# Nanobody variants against the bacterial toxin RelE

The target, the addiction module toxin RelE: MRVSVSDEAQADFDAALDWYLDELAFDAAEGFADEFERGLVLLQSFHDVGSANRYQTRAFTLPKFPYSLIYRVSPDSVRIIAVAHHSRRPGYWGGRR

The starting nanobody: EVQLVESGGGLVQPGGSLRLSCAASGFTFSDTRMAWYRQAPGKGRELVAGIFFIGMIFYADSVKGRFTISRDNAKNTLYLQMNSLRPEDTAVYYCAARIRLPNSSGRSRRYWGQGTLVTVSS

Predicted starting complex, target first:
């Protein structure tokens, strides 16, 4: 399956990465990027691995980090629409495509 | 065997530009996560910019709008175009590849180049 990342999910990723870097948590920043990429690889092959979620999305929680990949599945693709910190309001991505 | 060889570093005045190159060999370049890191004297190695296997690019906030990462799959070469350079950009810049292991559940190994020094000083 093809995997894509929306502009809003890109912004979520950038904000999360910048937070770890601003805290001088360089090992955590690197680990976050690793688990993000590992999540993309996994969803490319196994799009059903995430849990069903609000607004007809699925959620895959990144191991060891308080973030989930929020995504939608089409017949030929997976689209990441949010990289959601677990402290954010559930479903804040509801208007995202 | 994996090799990453950086070049293009040097001394440049503030506001100047440099283009770093990283010649890669020993792995499938086009589907490998690639990144630039830098290390200033007395500091830890920090992520500057990267390209995920799907082509998604990311930048550290400190370099957004000034640096551009790109790659040429025909030449197995990663680039970093650095514009509007500032003294705080002075560092050794490293090319890195995150190569996925065969028969793994998404596991990968990171390989480093030797680094190229960029000095921004008037």
């Amino acid at each position: 399956m093809r995997v894509s990342v929306s502009d809003e999910a890109q912004a979520d990723f950038d904000a999360a990465l910048d937070w770890y870097l601003d805290e001088l948590a360089f090992d955590a920043a690197e680990g976050f990027a690793d688990e993000f990429e590992r999540g993309l690889v996994l969803l490319q092959s196994f799009h059903d691995v995430g849990s069903a979620n609000r607004y007809q999305t699925r959620a895959f929680t990144l191991p060891k980090f308080p973030y989930s990949l929020i995504y939608r599945v089409s017949p030929d693709s997976v689209r990441i629409i949010a990289v959601a910190h677990h402290s954010r309001r559930p479903g804040y991505w509801g208007g995202r495509r | 065997e994996v090799q990453l060889v950086e070049s293009g570093g040097g001394l440049v005045q503030p506001g100047g530009s440099l283009r770093l190159s990283c010649a890669a060999s020993g792995f499938t370049f086009s589907d490998t996560r690639m990144a630039w890191y830098r290390q200033a004297p007395g500091k830890g190695r920090e992520l500057v910019a990267g390209i995920f296997f799907i082509g998604m690019i990311f930048y550290a906030d400190s370099v957004k709008g000034r640096f551009t990462i790109s790659r040429d799959n025909a030449k197995n070469t990663l680039y970093l175009q650095m514009n509007s350079l500032r003294p705080e950009d002075t560092a050794v810049y490293y090319c890195a590849a995150r190569i996925r292991l065969p028969n793994s559940s998404g596991r990968s190994r990171r390989y480093w180049g030797q680094g190229t020094l960029v000095t921004v000083s008037s």

The site lay mostly on the helices of RelE. Target residues Phe13, Leu17, Phe36, Leu40 and Val41, together with Val5 from a strand, formed a hydrophobic surface that met the nanobody's CDR2. Acidic residues bordered it: the target's Glu30, Asp34 and Glu37 faced arginines from CDR1 and CDR3, and its Asp14 and Asp18 paired with Lys64 of the nanobody framework.

All structures and changes in binding described here were computed, and none was checked by experiment. In each round a script made a mutation in the baseline, meaning the best design up to that point. Residues are numbered sequentially along each chain, not by an antibody scheme.

## CDR2 at Met56

The first round tried M56I, and the variant was predicted to bind far worse than the starting design. The binder's Met56 had rested against Val5, Gln10, Phe13 and Phe36 of RelE, whereas with isoleucine the nanobody could not be placed reliably. Isoleucine is hydrophobic too, but it is shorter and branches next to the backbone, so it may have fitted this space poorly.

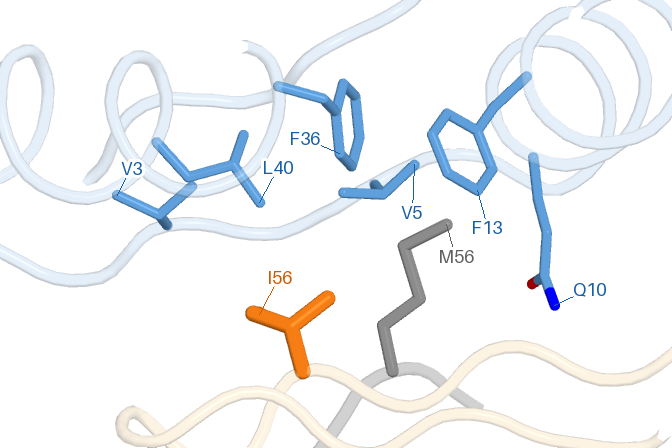
M56I is shown with the old side chain in gray, the new one in orange and target residues, including Val5, Gln10, Phe13 and Phe36, in blue. Only one of the repeated predictions is pictured each time, with dashes for its possible hydrogen bonds; the text goes by what most predictions agree on, which may be fewer bonds.

With M56L, predicted binding was also much weaker. No dependable arrangement of the complex emerged, although leucine branches one carbon farther out. This suggested that the space between the target's Val5 and its phenylalanines called for the reach and flexibility of methionine.

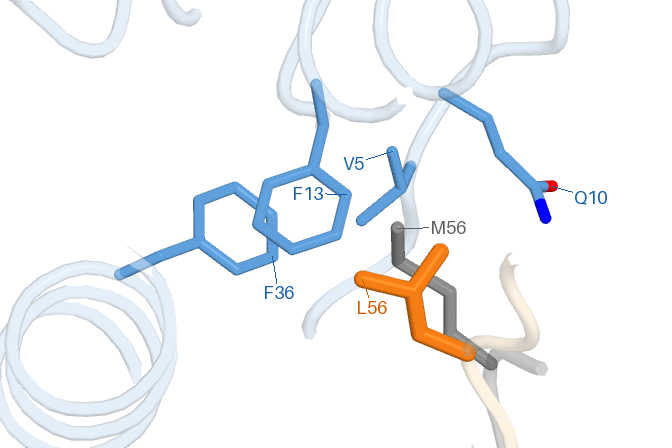
M56L is shown among target residues Val5, Gln10, Phe13 and Phe36.

## CDR3 near the target's Arg38

S105P, in CDR3, left predicted binding about where it was. The serine had only grazed the target's Arg38, and proline made no lasting contact. The binder's Phe53 gained a backbone hydrogen bond to RelE's Glu37, with no evident benefit, and the mutation was not kept.

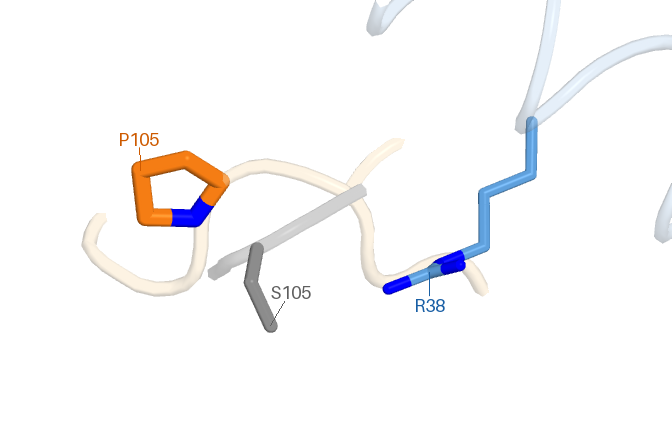
S105P is shown beside target residue Arg38.

R100W made no appreciable difference to the modelled interaction either. Arg100 of CDR3 had just brushed the target's Val41, while tryptophan lay against Glu37, Arg38 and Val41 and hydrogen-bonded to Glu37. The extra contact did not translate into a better design, so the baseline kept its arginine.

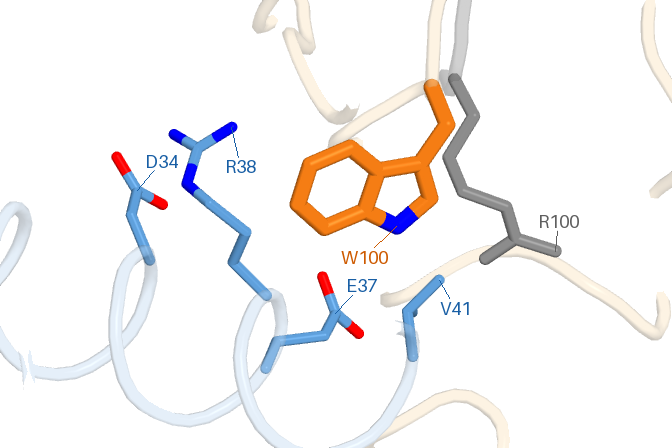
R100W is shown with target residues Asp34, Glu37, Arg38 and Val41.

## Across the three loops

The next round put I54K into CDR2 and gave a far poorer predicted binder. Ile54 had leaned on the target's Leu40, and the lysine variant had no well-defined position on RelE. A likely reason was the cost of bringing a long, charged side chain onto a nonpolar patch that suited compact isoleucine.

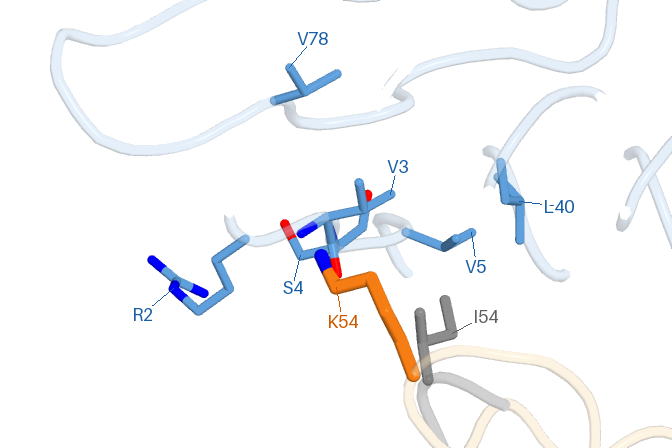
I54K, with the variant laid onto the earlier design's pose, is shown near target residues including Val3, Val5, Leu40 and Val78.

R107V, in CDR3, weakened the modelled interaction greatly. Arg107 had made no persistent contact with RelE, yet the variant could not be docked with any certainty. The contacts did not explain this, though a β-branched residue might have altered the shape of the loop.

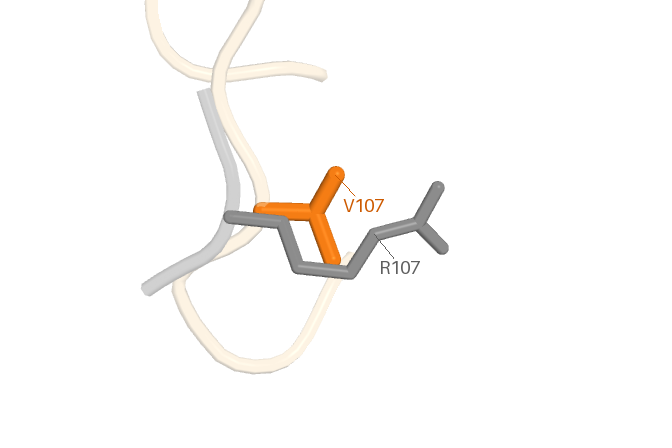
R107V is shown with the variant laid onto the earlier design's pose and no target residue near enough to draw.

In CDR1, R33K was predicted to bind much worse. Arg33 had formed a salt bridge with the target's Asp34 while lying along Ala33 and Glu37, and with lysine the binding mode became uncertain. Since the positive charge was preserved, the longer reach of arginine or its flat guanidinium group, which can donate several hydrogen bonds, probably mattered.

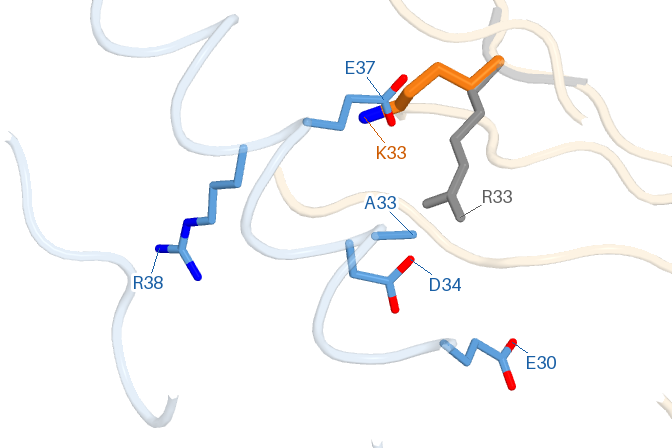
R33K, with the variant laid onto the earlier design's pose, is shown with target residues including Ala33, Asp34 and Glu37.

Predicted binding fell sharply with F52Y in CDR2. The ring of Phe52 had nestled against Phe13, Phe36 and Glu37 of RelE, and tyrosine gave no trustworthy complex. Tyrosine adds only a hydroxyl, which may have lacked either room or a hydrogen-bonding partner there.

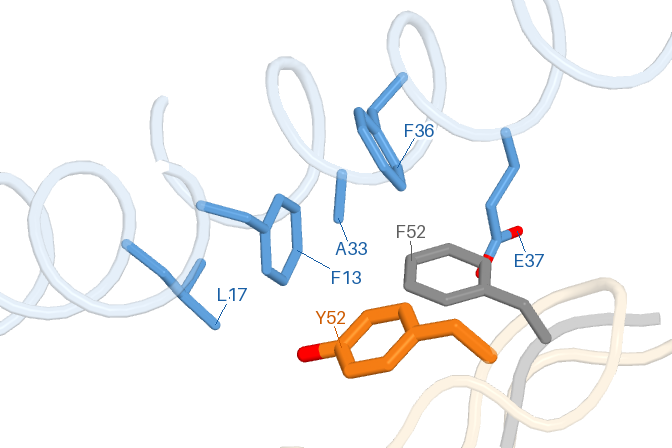
F52Y is shown with target residues Phe13, Leu17, Ala33, Phe36 and Glu37.

The CDR3 mutation R110S was roughly neutral for predicted binding and was not carried forward. Arg110 had lain against the target's Glu30 and formed a salt bridge with it, whereas serine hardly reached it. The binder's Arg98 came into contact with Glu30 and may have compensated, or the salt bridge may have been worth little, as is common where water competes for the charges.

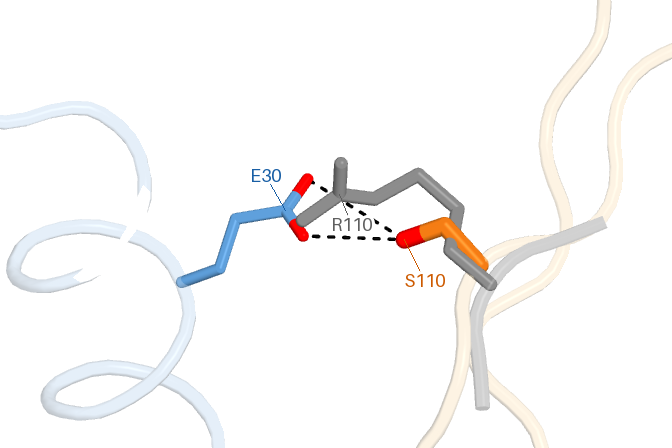
R110S is shown beside target residue Glu30, with the old binder laid onto the new pose.

S105D likewise left the modelled interaction essentially unchanged. Where serine had skimmed the target's Arg38, aspartate skimmed Arg38 and Leu42, forming no salt bridge despite its complementary charge. As with proline, the binder's Phe53 picked up a backbone hydrogen bond to RelE's Glu37. The starting design remained the baseline.

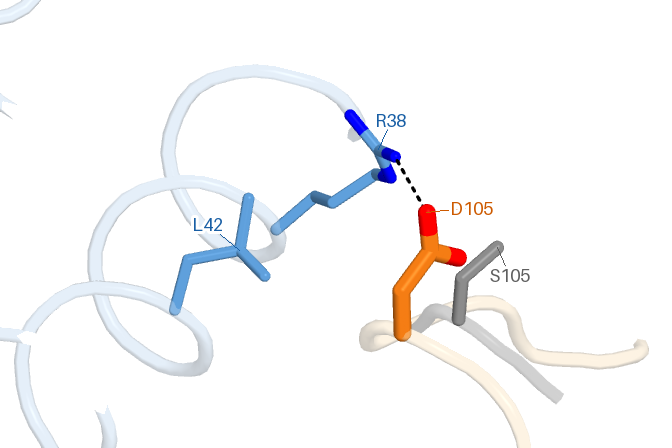
S105D is shown with target residues Arg38 and Leu42.

## CDR2 and the hydrophobic surface

M56N produced a far poorer predicted binder. No reliable complex replaced the one in which methionine had met the target's Val5, Gln10, Phe13 and Phe36. Asparagine is short and polar, an unlikely match for mostly nonpolar neighbours. Because isoleucine and leucine had also fared badly, length and shape seemed to count as well as hydrophobicity.

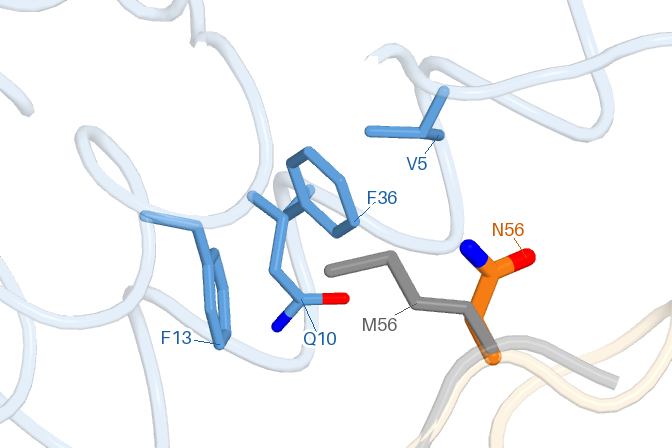
M56N, with the variant laid onto the earlier design's pose, is shown among target residues Val5, Gln10, Phe13 and Phe36.

With F52W, the modelled interaction became much weaker. The nanobody's placement was again doubtful, so no new contacts could be read from it. Tryptophan is aromatic, but its double ring was probably too bulky for the space that phenylalanine had occupied beside the target's Phe13 and Phe36.

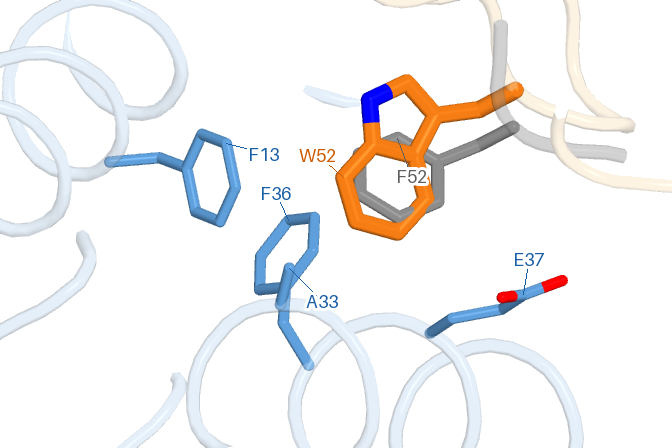
F52W is shown with target residues Phe13, Ala33, Phe36 and Glu37.

F52L, too, was predicted to bind far worse, and it yielded no convincing complex. Leucine is smaller and lacks a flat face to offer the target's aromatic rings. Taken with tyrosine and tryptophan, it pointed to a site closely matched to phenylalanine.

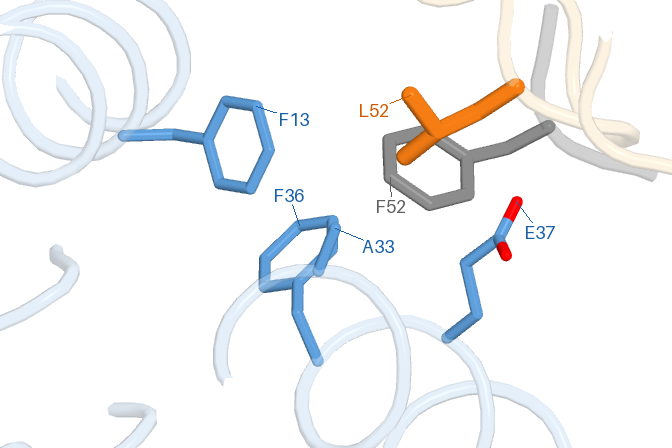
F52L is shown with target residues Phe13, Ala33, Phe36 and Glu37.

I57T was predicted to bind better and became the baseline. Isoleucine and threonine made the same backbone hydrogen bond to the target's Gln10, and elsewhere the binder's Arg110 lost its packing against RelE's Glu30, so the contacts did not account for the gain. Threonine keeps the β-branch that favors an extended backbone, and its hydroxyl may have been more comfortable if the side chain faced water.

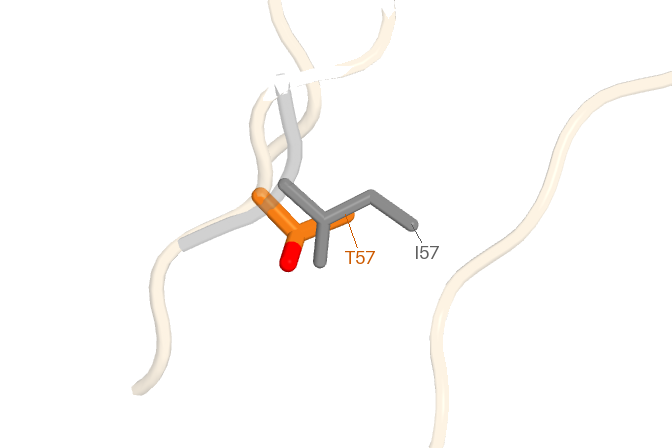
I57T is shown with no target residue near enough to draw.

Made on top of I57T, F58L gave much weaker predicted binding than that baseline. Leucine still touched the target's Phe13 and Leu17, as phenylalanine had, but the binder's Phe52 lost a contact it had been making with RelE's Ala33. The smaller side chain may have covered the same residues less fully and let CDR2 shift.

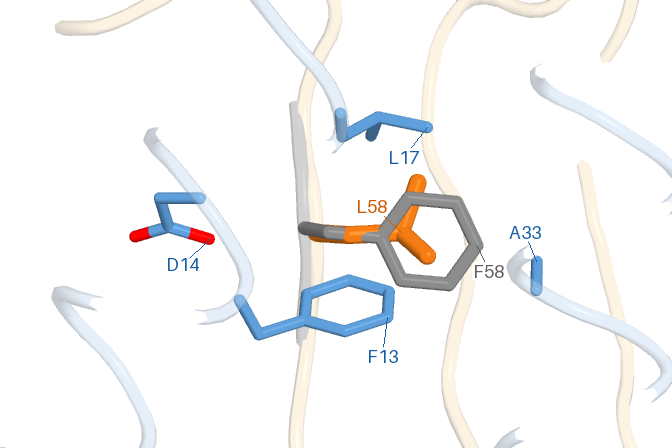
F58L is shown with target residues Phe13, Asp14, Leu17 and Ala33.

The I54L variant was a far poorer predicted binder than the baseline. Leucine kept the contact with the target's Leu40 and reached Val3 as well, while the binder's Arg100 left RelE's Val41 and formed a salt bridge with Glu37. These changes did not obviously explain so large a loss. Together with the lysine result, they hinted that the β-branched shape of isoleucine mattered here.

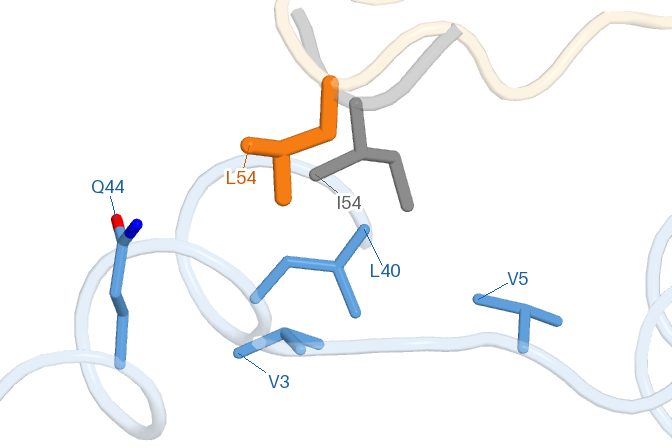
I54L is shown with target residues Val3, Val5, Leu40 and Gln44.

## CDR3 and the acidic border

R98V strengthened the modelled interaction and was kept alongside I57T. Arg98 of CDR3 had formed a salt bridge with the target's Asp34, which valine scarcely touched. However, the binder's Arg110 now paired with Asp34, and its Arg100 with the target's Glu37. Removing one arginine from a crowded group may have let the others settle more favorably. The Arg100 bridge had also appeared with I54L, so it was no guarantee of improvement by itself.

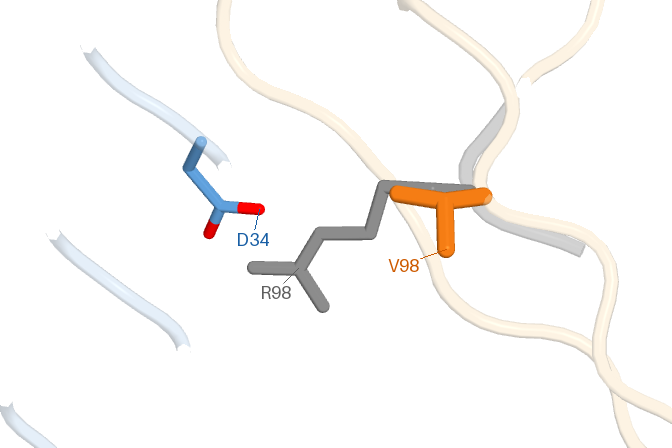
R98V is shown beside target residue Asp34.

## The interface as a whole

The best design carried I57T and R98V and was predicted to bind far better than the start.

Its sequence: EVQLVESGGGLVQPGGSLRLSCAASGFTFSDTRMAWYRQAPGKGRELVAGIFFIGMTFYADSVKGRFTISRDNAKNTLYLQMNSLRPEDTAVYYCAAVIRLPNSSGRSRRYWGQGTLVTVSS

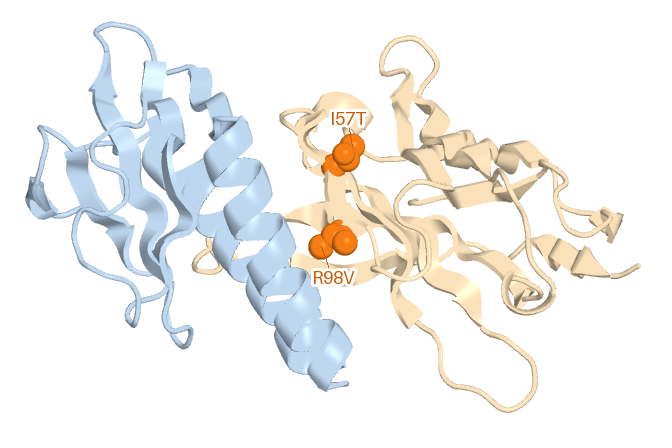
The whole final complex is shown with the target in pale blue, the binder in pale orange and the side chains that differ from the start as orange spheres.

The final complex was modelled with confidence, and CDR2 carried its hydrophobic core. The predictions favored phenylalanine at binder position 52 against the target's Phe13 and Phe36, isoleucine at 54 against Leu40, methionine at 56 reaching toward Val5, and phenylalanine at 58 over Phe13 and Leu17. The binder's Phe53 covered the target's Leu40 and Val41 but was never varied. At binder position 57, which bonded through the backbone, threonine was preferred to isoleucine.

Along RelE's acidic border, the predictions favored well-placed charge over more charge: arginine rather than lysine at binder position 33, and valine rather than arginine at 98. Binder positions 100, 105 and 110 tolerated the mutations tried, although those rounds came before Arg100 and Arg110 took on their new salt bridges.

For predicted binding to this target, the changes to avoid were replacing the binder's Arg33, putting valine in place of its Arg107, and altering the size, branching or polarity of its residues 52, 54, 56 and 58, even by substitutions usually thought conservative.